Student: What surface does the binder cover on this SCP2 sterol-binding domain-containing protein from Streptomyces?
Target: MDQIANGRIYVAIFSSPEAAEEIFGKLFGILRDDEEFTSRLRKHHMSVRLTQTDPDCRIYISADELVIGSAAPEQATITIRMSSDTAHALWLGKLMMPTAIATRKVRIQGKVARVLDLVPILRPAFDRYPDIAKQAGLPV
Starting binder: MKFHEIESVDIYKFGKSFIVVLEAKDENGEETEYLFINVNGELYVLKKESESDDTEEVLELFFEIIKSIKKKFKHPFKFKKIQ

In silico complex, binder last:
């Protein structure tokens, strides 16, 4: 939602929950199709539930499935919470994981080491996100 | 806060920043997890699902961990004491 305050225009990064779901669905689809990522999830019996807000975007990913939106399972071995703007900044590399966790923009429930072990193998998604966001008209 | 047993220490480097994840048992045998996060020289300490209020004891634990890691890995990481 765009609003005007003090004569300045504030433009929302994501126009709707549906826009966020489309963009992050494409992004996480890359990870679901990546053998190294899915093998790591399978080896550790990991599932990740990502709850993004403002706008809402709910994501569940395991070795065997990716579910986006209201159907995403609530229960997972790791639950991560952040705003959709925080997710955007992280995937663009404009916000670093240590900063995000230290300032509580990213909140993790479950074994944090398991999450941090995944970061080096998220490269396929990091490599593609700027173009995905740009093609969707988002600021990069 | 006192630790009964340290189960693991994992270090994740992000350029000049790092996160240390400490998994341990307290005096009651309960699992606990601390995050020691250095962001450009500023140190943050987070207990799992909460922020720590006891800075001095937690900082002492952090520096003990740093010394142990540095000794074991022959300086795989560079750390500074916070004064």
């Amino acid at each position: 939602m765009d609003q005007i305050a003090n004569g300045r225009i504030y433009v929302a990064i994501f126009s709707s929950p549906e826009a966020a779901e489309e963009i992050f669905g494409k992004l996480f689809g890359i990870l679901r199709d990546d053998e190294e990522f899915t093998s790591r999830l399978r080896k550790h019996h990991m599932s990740v539930r990502l709850t993004q807000t403002d706008p809402d975007c709910r994501i569940y990913i395991s070795a065997d499935e990716l579910v986006i939106g209201s159907a995403a399972p609530e229960q997972a071995t790791i639950t991560i919470r952040m705003s959709s703007d925080t997710a955007h900044a992280l995937w663009l590399g404009k916000l670093m994981m240590p900063t995000a966790i230290a300032t509580r923009k990213v909140r993790i429930q479950g074994k944090v080491a398991r999450v941090l072990d995944l970061v080096p193998i998220l490269r396929p998604a990091f490599d593609r996100y700027p173009d995905i966001a740009k093609q969707a008209g988002l600021p990069v | 806060m006192k630790f009964h047993e340290i189960e693991s220490v994992d270090i994740y480097k992000f350029g000049k920043s790092f996160i240390v994840v400490l998994e341990a048992k307290d005096e009651n045998g309960e699992e606990t997890e601390y995050l020691f996060i250095n962001v450009n020289g500023e140190l943050y300490v987070l207990k799992k699902e909460s922020e720590s209020d006891d800075t001095e004891e937690v900082l002492e634990l952090f520096f003990e961990i740093i010394k142990s890691i540095k000794k074991k890995f022959k300086h795989p990481f560079k750390f500074k004491k916070i004064q």

Tutor: Its sheet lies over a largely nonpolar helical patch: target P98, I101, A102, V112, A113 and L116, bordered by T99, R104, K111 and D117. Every structure and outcome here is computed, not measured. We compare each mutant with the parent, the best design so far.

Student: Take Y12→F/F14→S/I19→L. Binder Y12 hydrogen-bonds to target A113 and D117, F14 covers M97 and P98, and I19 touches P98 and L116.

Tutor: Predicted binding is sharply reduced, with no reliable placement. Losing both a hydroxyl and an aromatic ring may explain it, but no swap is isolated.

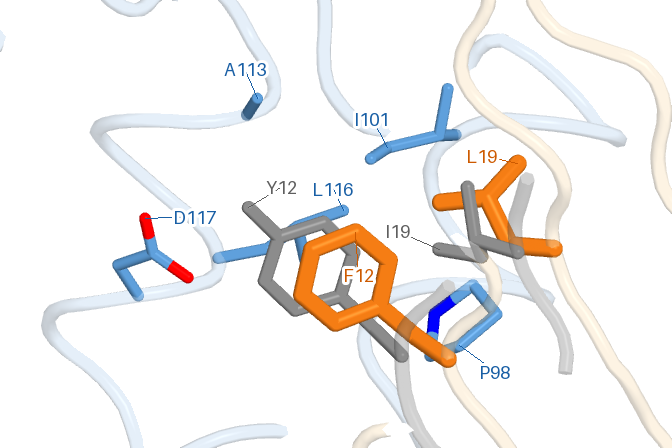
Y12→F and I19→L by target P98, L116 and D117, with old side chains gray, new ones orange and target residues blue. In every panel, a dashed line is a polar contact in that particular model; a bond that most other predictions lack is treated as absent in the text.

Student: What about S17→E/S52→P/I65→V? Only S17 has a steady contact, with target P98.

Tutor: This ranks higher and becomes the parent. E17 reaches target M96 and hydrogen-bonds to T99's side chain and backbone, while P52 meets R104. The longer glutamate plausibly finds polar partners beyond serine's reach, though credit is shared.

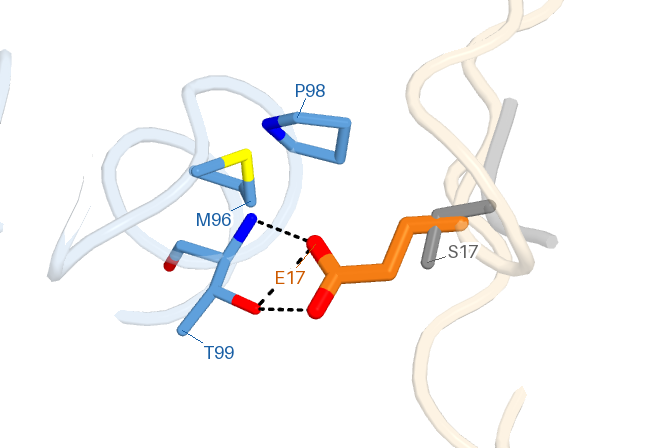
S17→E beside target M96, P98 and T99.

Student: And E49→G, in a loop touching target Q109?

Tutor: Predicted binding is essentially unchanged, so the parent stays. The Q109 contact disappears, as does binder E23's salt bridge with target K111, suggesting neither is essential.

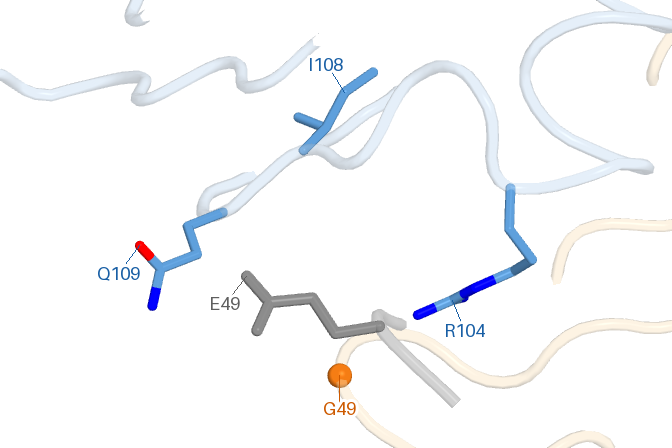
E49→G near target R104, I108 and Q109.

Student: Consider E33→W/K80→Y/Q83→Y. E33 touches target K111 and V112, bonding to V112's backbone. K80 has no steady partner, and Q83 grazes V119.

Tutor: It ranks far lower. W33 bonds to target G110's backbone instead, and the tyrosines reach P120 and F126. These new contacts apparently cannot replace the glutamate's, although any of the swaps could contribute.

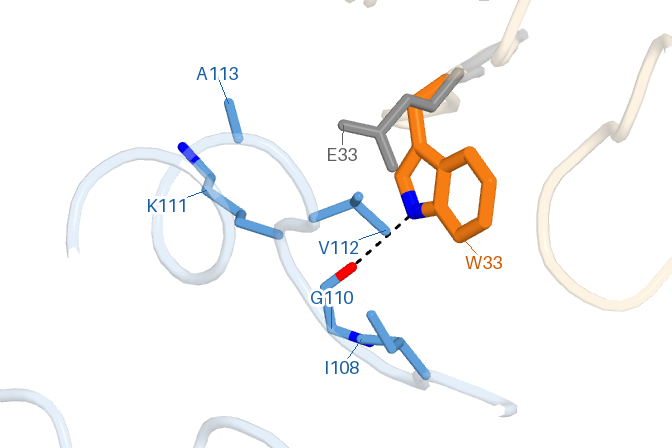
E33→W among target G110, K111, V112 and A113.

Student: How about D10→K/E49→G/Q83→N? D10 has no lasting contact, E49 meets target Q109, and Q83 brushes V119.

Tutor: We expect a stronger binder, and adopt it. K10 just reaches target D117, while G49 and N83 hold no contacts. Replacing an acid with a base near D117 may help. Since E49→G alone is neutral, the other swaps probably matter.

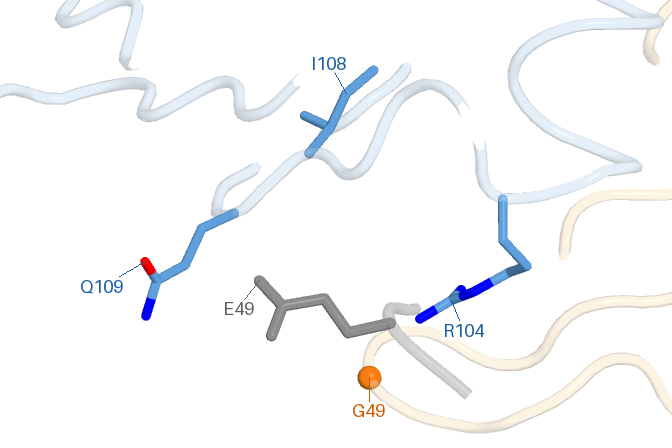
E49→G with target R104, I108 and Q109.

Student: What does I19→K do, where isoleucine rests against target P98 and L116?

Tutor: It is computed to be strongly unfavorable, leaving no trustworthy pose. Lysine would probably bury a charge against nonpolar side chains that cannot compensate for its lost water.

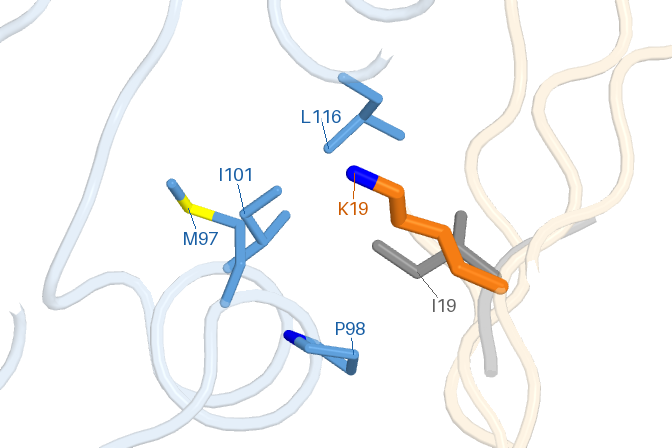
I19→K, overlaid on the parent's pose, by target M97, P98, I101 and L116.

Student: Now F3→K/V21→A/I66→L. V21 skims target A113 and L116; the others make no steady contact.

Tutor: Predicted binding is improved, and all three carry forward. A21 only grazes A113, while binder E23 regains its salt bridge with target K111 and binder I82 meets R104. A smaller residue 21 might let the sheet settle, but that is untested alone.

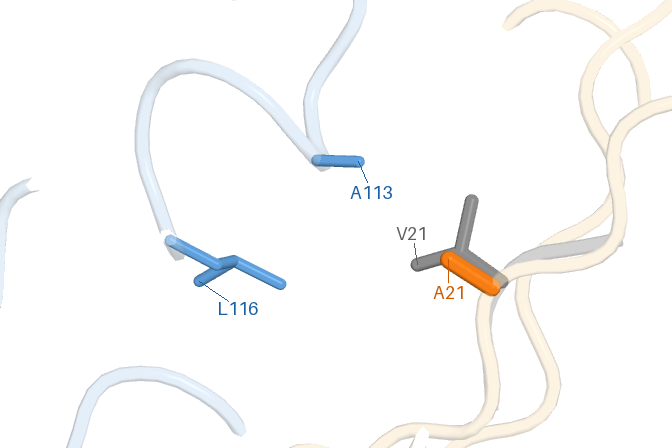
V21→A facing target A113 and L116.

Student: What of I19→L/L35→Q/Y44→E? These touch target P98 and L116, V112, and A102, respectively.

Tutor: A much weaker binder is expected. L19 and Q35 keep their partners, but E44 leaves A102, and binder Y12 loses A113. Polar replacements likely suit this nonpolar surface poorly, though leucine's different shape could also hurt.

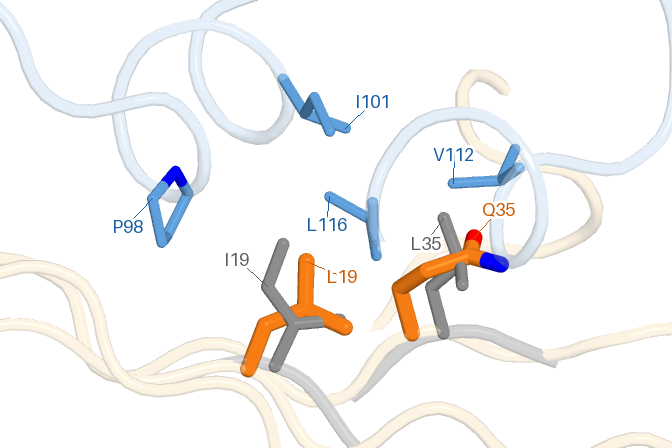
I19→L and L35→Q against target P98, I101, V112 and L116.

Student: And D53→P, a loop position without steady target contact?

Tutor: It ranks higher, giving a new parent. P53 has no partner either, but nearby binder S50 regains a backbone hydrogen bond to target R104. Proline restricts backbone motion and may hold the loop in a useful shape.

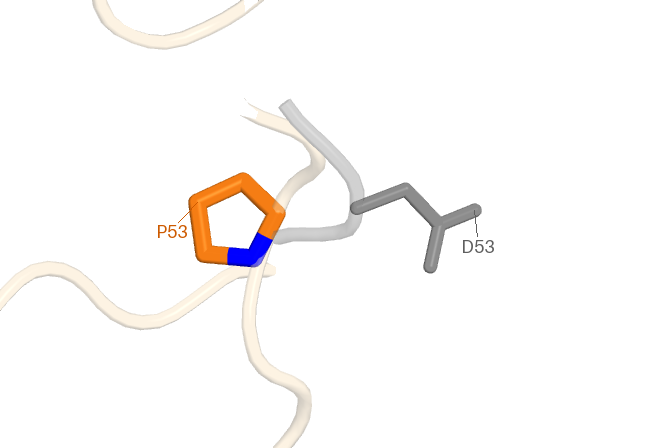
D53→P, with the earlier binder overlaid on the new pose and no target residue close enough to draw.

Student: Next is V20→I/Y44→F/F73→Y. Only Y44 contacts the target, at A102.

Tutor: Predicted binding is reduced. F44 still touches A102, and I20 and Y73 remain without partners, so the contacts don't explain the drop.

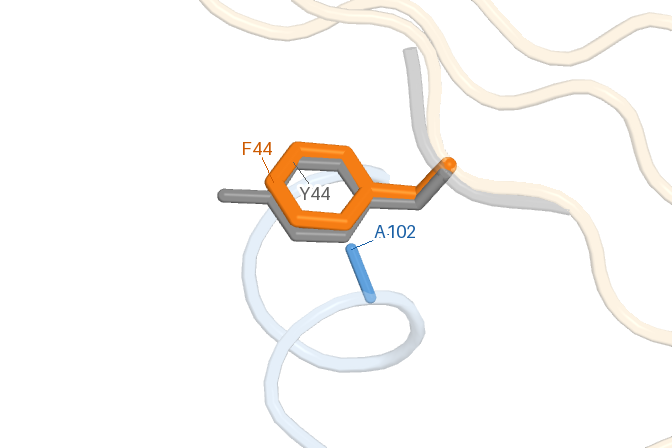
Y44→F beside target A102.

Student: Take E17→L/A21→V/I37→K. E17 bonds to target T99, A21 brushes A113, and I37 sits against P98, I101 and A102.

Tutor: That ranks much lower, and its placement is uncertain. Leucine's side chain cannot hydrogen-bond, and lysine brings charge to a nonpolar patch; either could be responsible. V21 merely restores a residue that earlier parents accommodate.

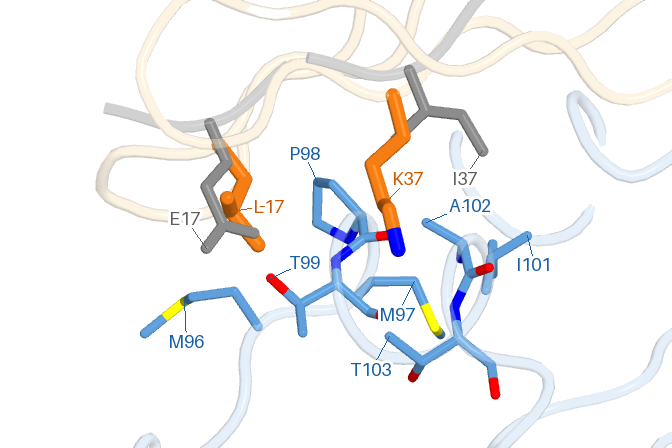
E17→L and I37→K, overlaid on the parent's pose, near target P98, T99, I101 and A102.

Student: What about E23→D, shortening the acid paired with target K111?

Tutor: The ranking holds about level, and we keep the parent. D23 preserves the salt bridge with less side-chain packing, perhaps because the flexible lysine can adjust.

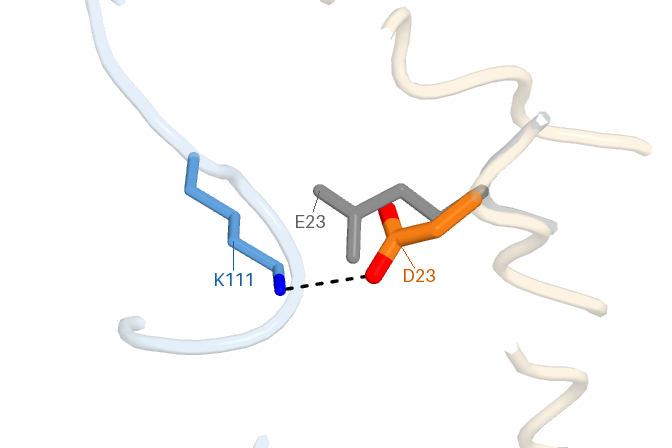
E23→D with target K111.

Student: And N40→D, in a loop with no regular target partner?

Tutor: The computed effect is unfavorable. D40 makes no steady contact either, so the interface offers no clear explanation.

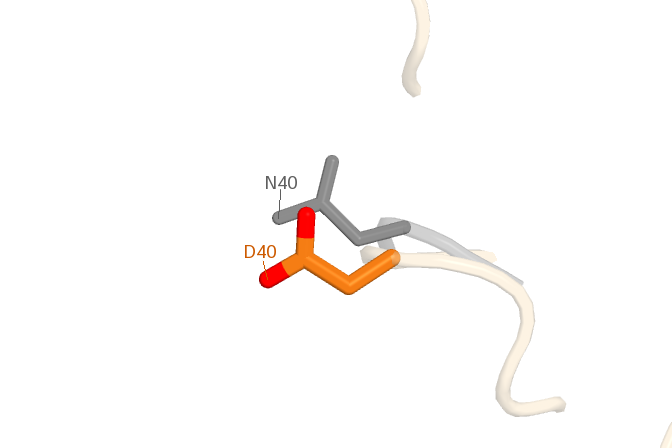
N40→D, with no target residue near enough to draw.

Student: How does E17→Q/E23→D/V39→I fare? E17 touches target M96 and P98 and bonds to T99, E23 pairs with K111, and V39 touches T99.

Tutor: Predicted binding is about unchanged, so the parent stands. Q17 loses M96 but keeps the T99 hydrogen bonds, and D23 and I39 retain their partners. Position 17 seems to need hydrogen bonding more than charge.

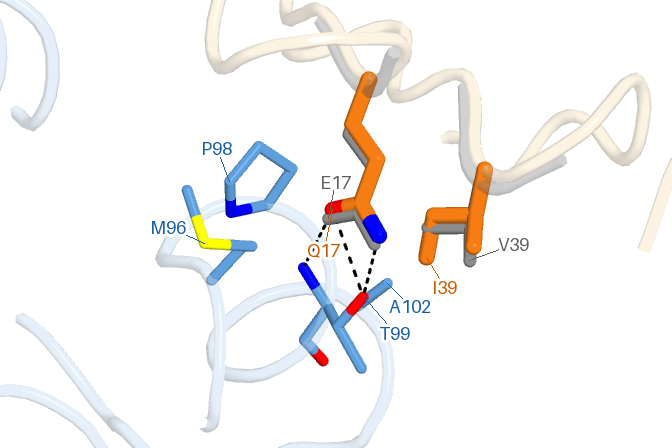
E17→Q and V39→I around target M96, P98, T99 and A102.

Student: What about Y44→F alone, at target A102?

Tutor: It ranks lower. The ring still meets A102, while binder F14 loses target M96. The hydroxyl evidently helps despite having no steady hydrogen bond to the target. This swap could also account for the drop with V20→I/Y44→F/F73→Y.

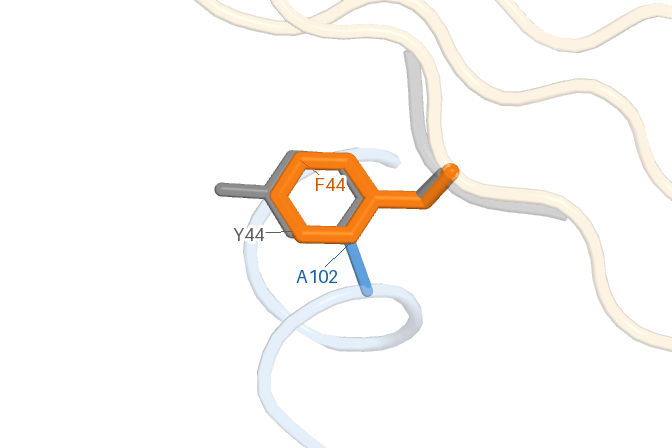
Y44→F next to target A102.

Student: Consider F14→V/E17→S/E33→L. F14 now spans target M96, M97, P98, L116 and V119. E17 bonds to T99, and E33 to the V112 and A113 backbone.

Tutor: Predicted binding is greatly reduced, and no dependable pose emerges. Shrinking a broad nonpolar contact while disrupting both polar anchors is the likely cause, though we cannot divide the blame.

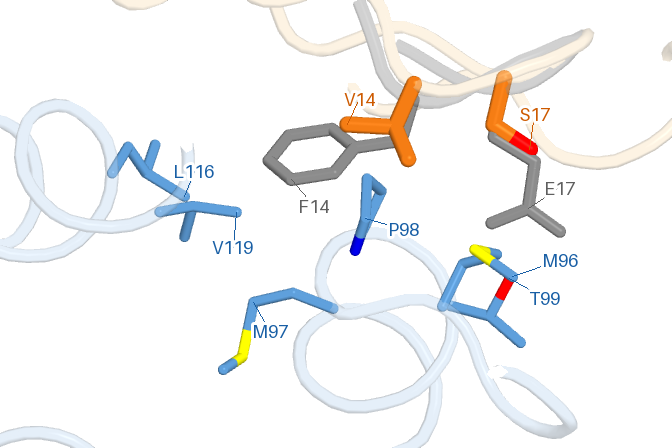
F14→V and E17→S near target M96, P98, T99, L116 and V119.

Student: And D54→N, a loop residue without a stable target contact?

Tutor: We expect a far weaker binder. N54 has no partner either, but binder S50 loses its bond to target R104. Aspartate may support the loop's shape, though the contacts hardly explain so large a drop.

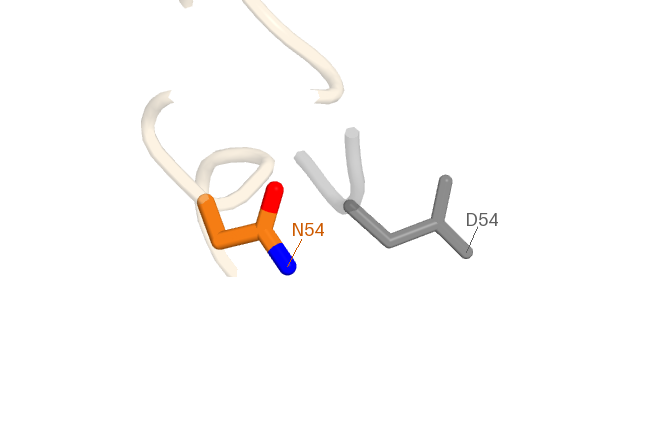
D54→N, with the parent overlaid on the new pose and no target residue close enough to draw.

Student: What happens with E33→Q? Glutamate lies against target K111 and V112 and bonds to the backbone of V112 and A113.

Tutor: It is computed to be very unfavorable. Q33 bonds to G110 and V112, losing A113, and the E23 salt bridge disappears. A carboxylate accepts hydrogen bonds through both oxygens, which likely suits exposed backbone NH groups at this helix's start. Glutamine, like tryptophan and leucine, cannot do the same.

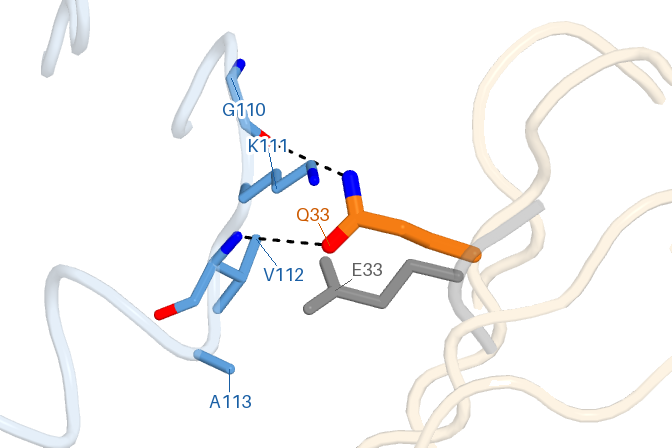
E33→Q beside target G110, K111, V112 and A113.

Student: Which design ranks best overall?

Tutor: The parent carrying F3→K/D10→K/S17→E/V21→A/E49→G/S52→P/D53→P/I65→V/I66→L/Q83→N. It ranks far above the start, with a confidently predicted interface.
Final binder: MKKHEIESVKIYKFGKEFIVALEAKDENGEETEYLFINVNGELYVLKKGSEPPDTEEVLELFFEVLKSIKKKFKHPFKFKKIN

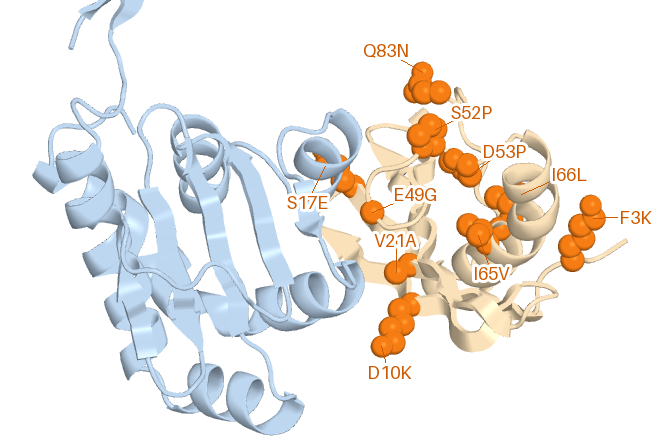
The final complex, with the target pale blue, the binder pale orange and changed side chains as orange spheres.

Student: So what does this target want from a binder?

Tutor: The predictions favor a nonpolar sheet face with polar anchors at its edges. Binder F14, I19, L35 and I37 cover the patch around target P98, I101, V112 and L116. Y12 bonds to D117, and tyrosine outranks phenylalanine at 44, over A102. The evidence for 12, 14, 35 and 37 comes only from combined swaps.

Keep glutamate at binder 33 for the V112 and A113 backbone, and glutamate or glutamine at 17 for T99. Either acid at 23 can pair with K111. In the binder's loops, the predictions favor N40, P53 and D54, although none steadily touches the target. Avoid charge in the nonpolar center, especially lysine at 19, and avoid neutralizing E33 or D54.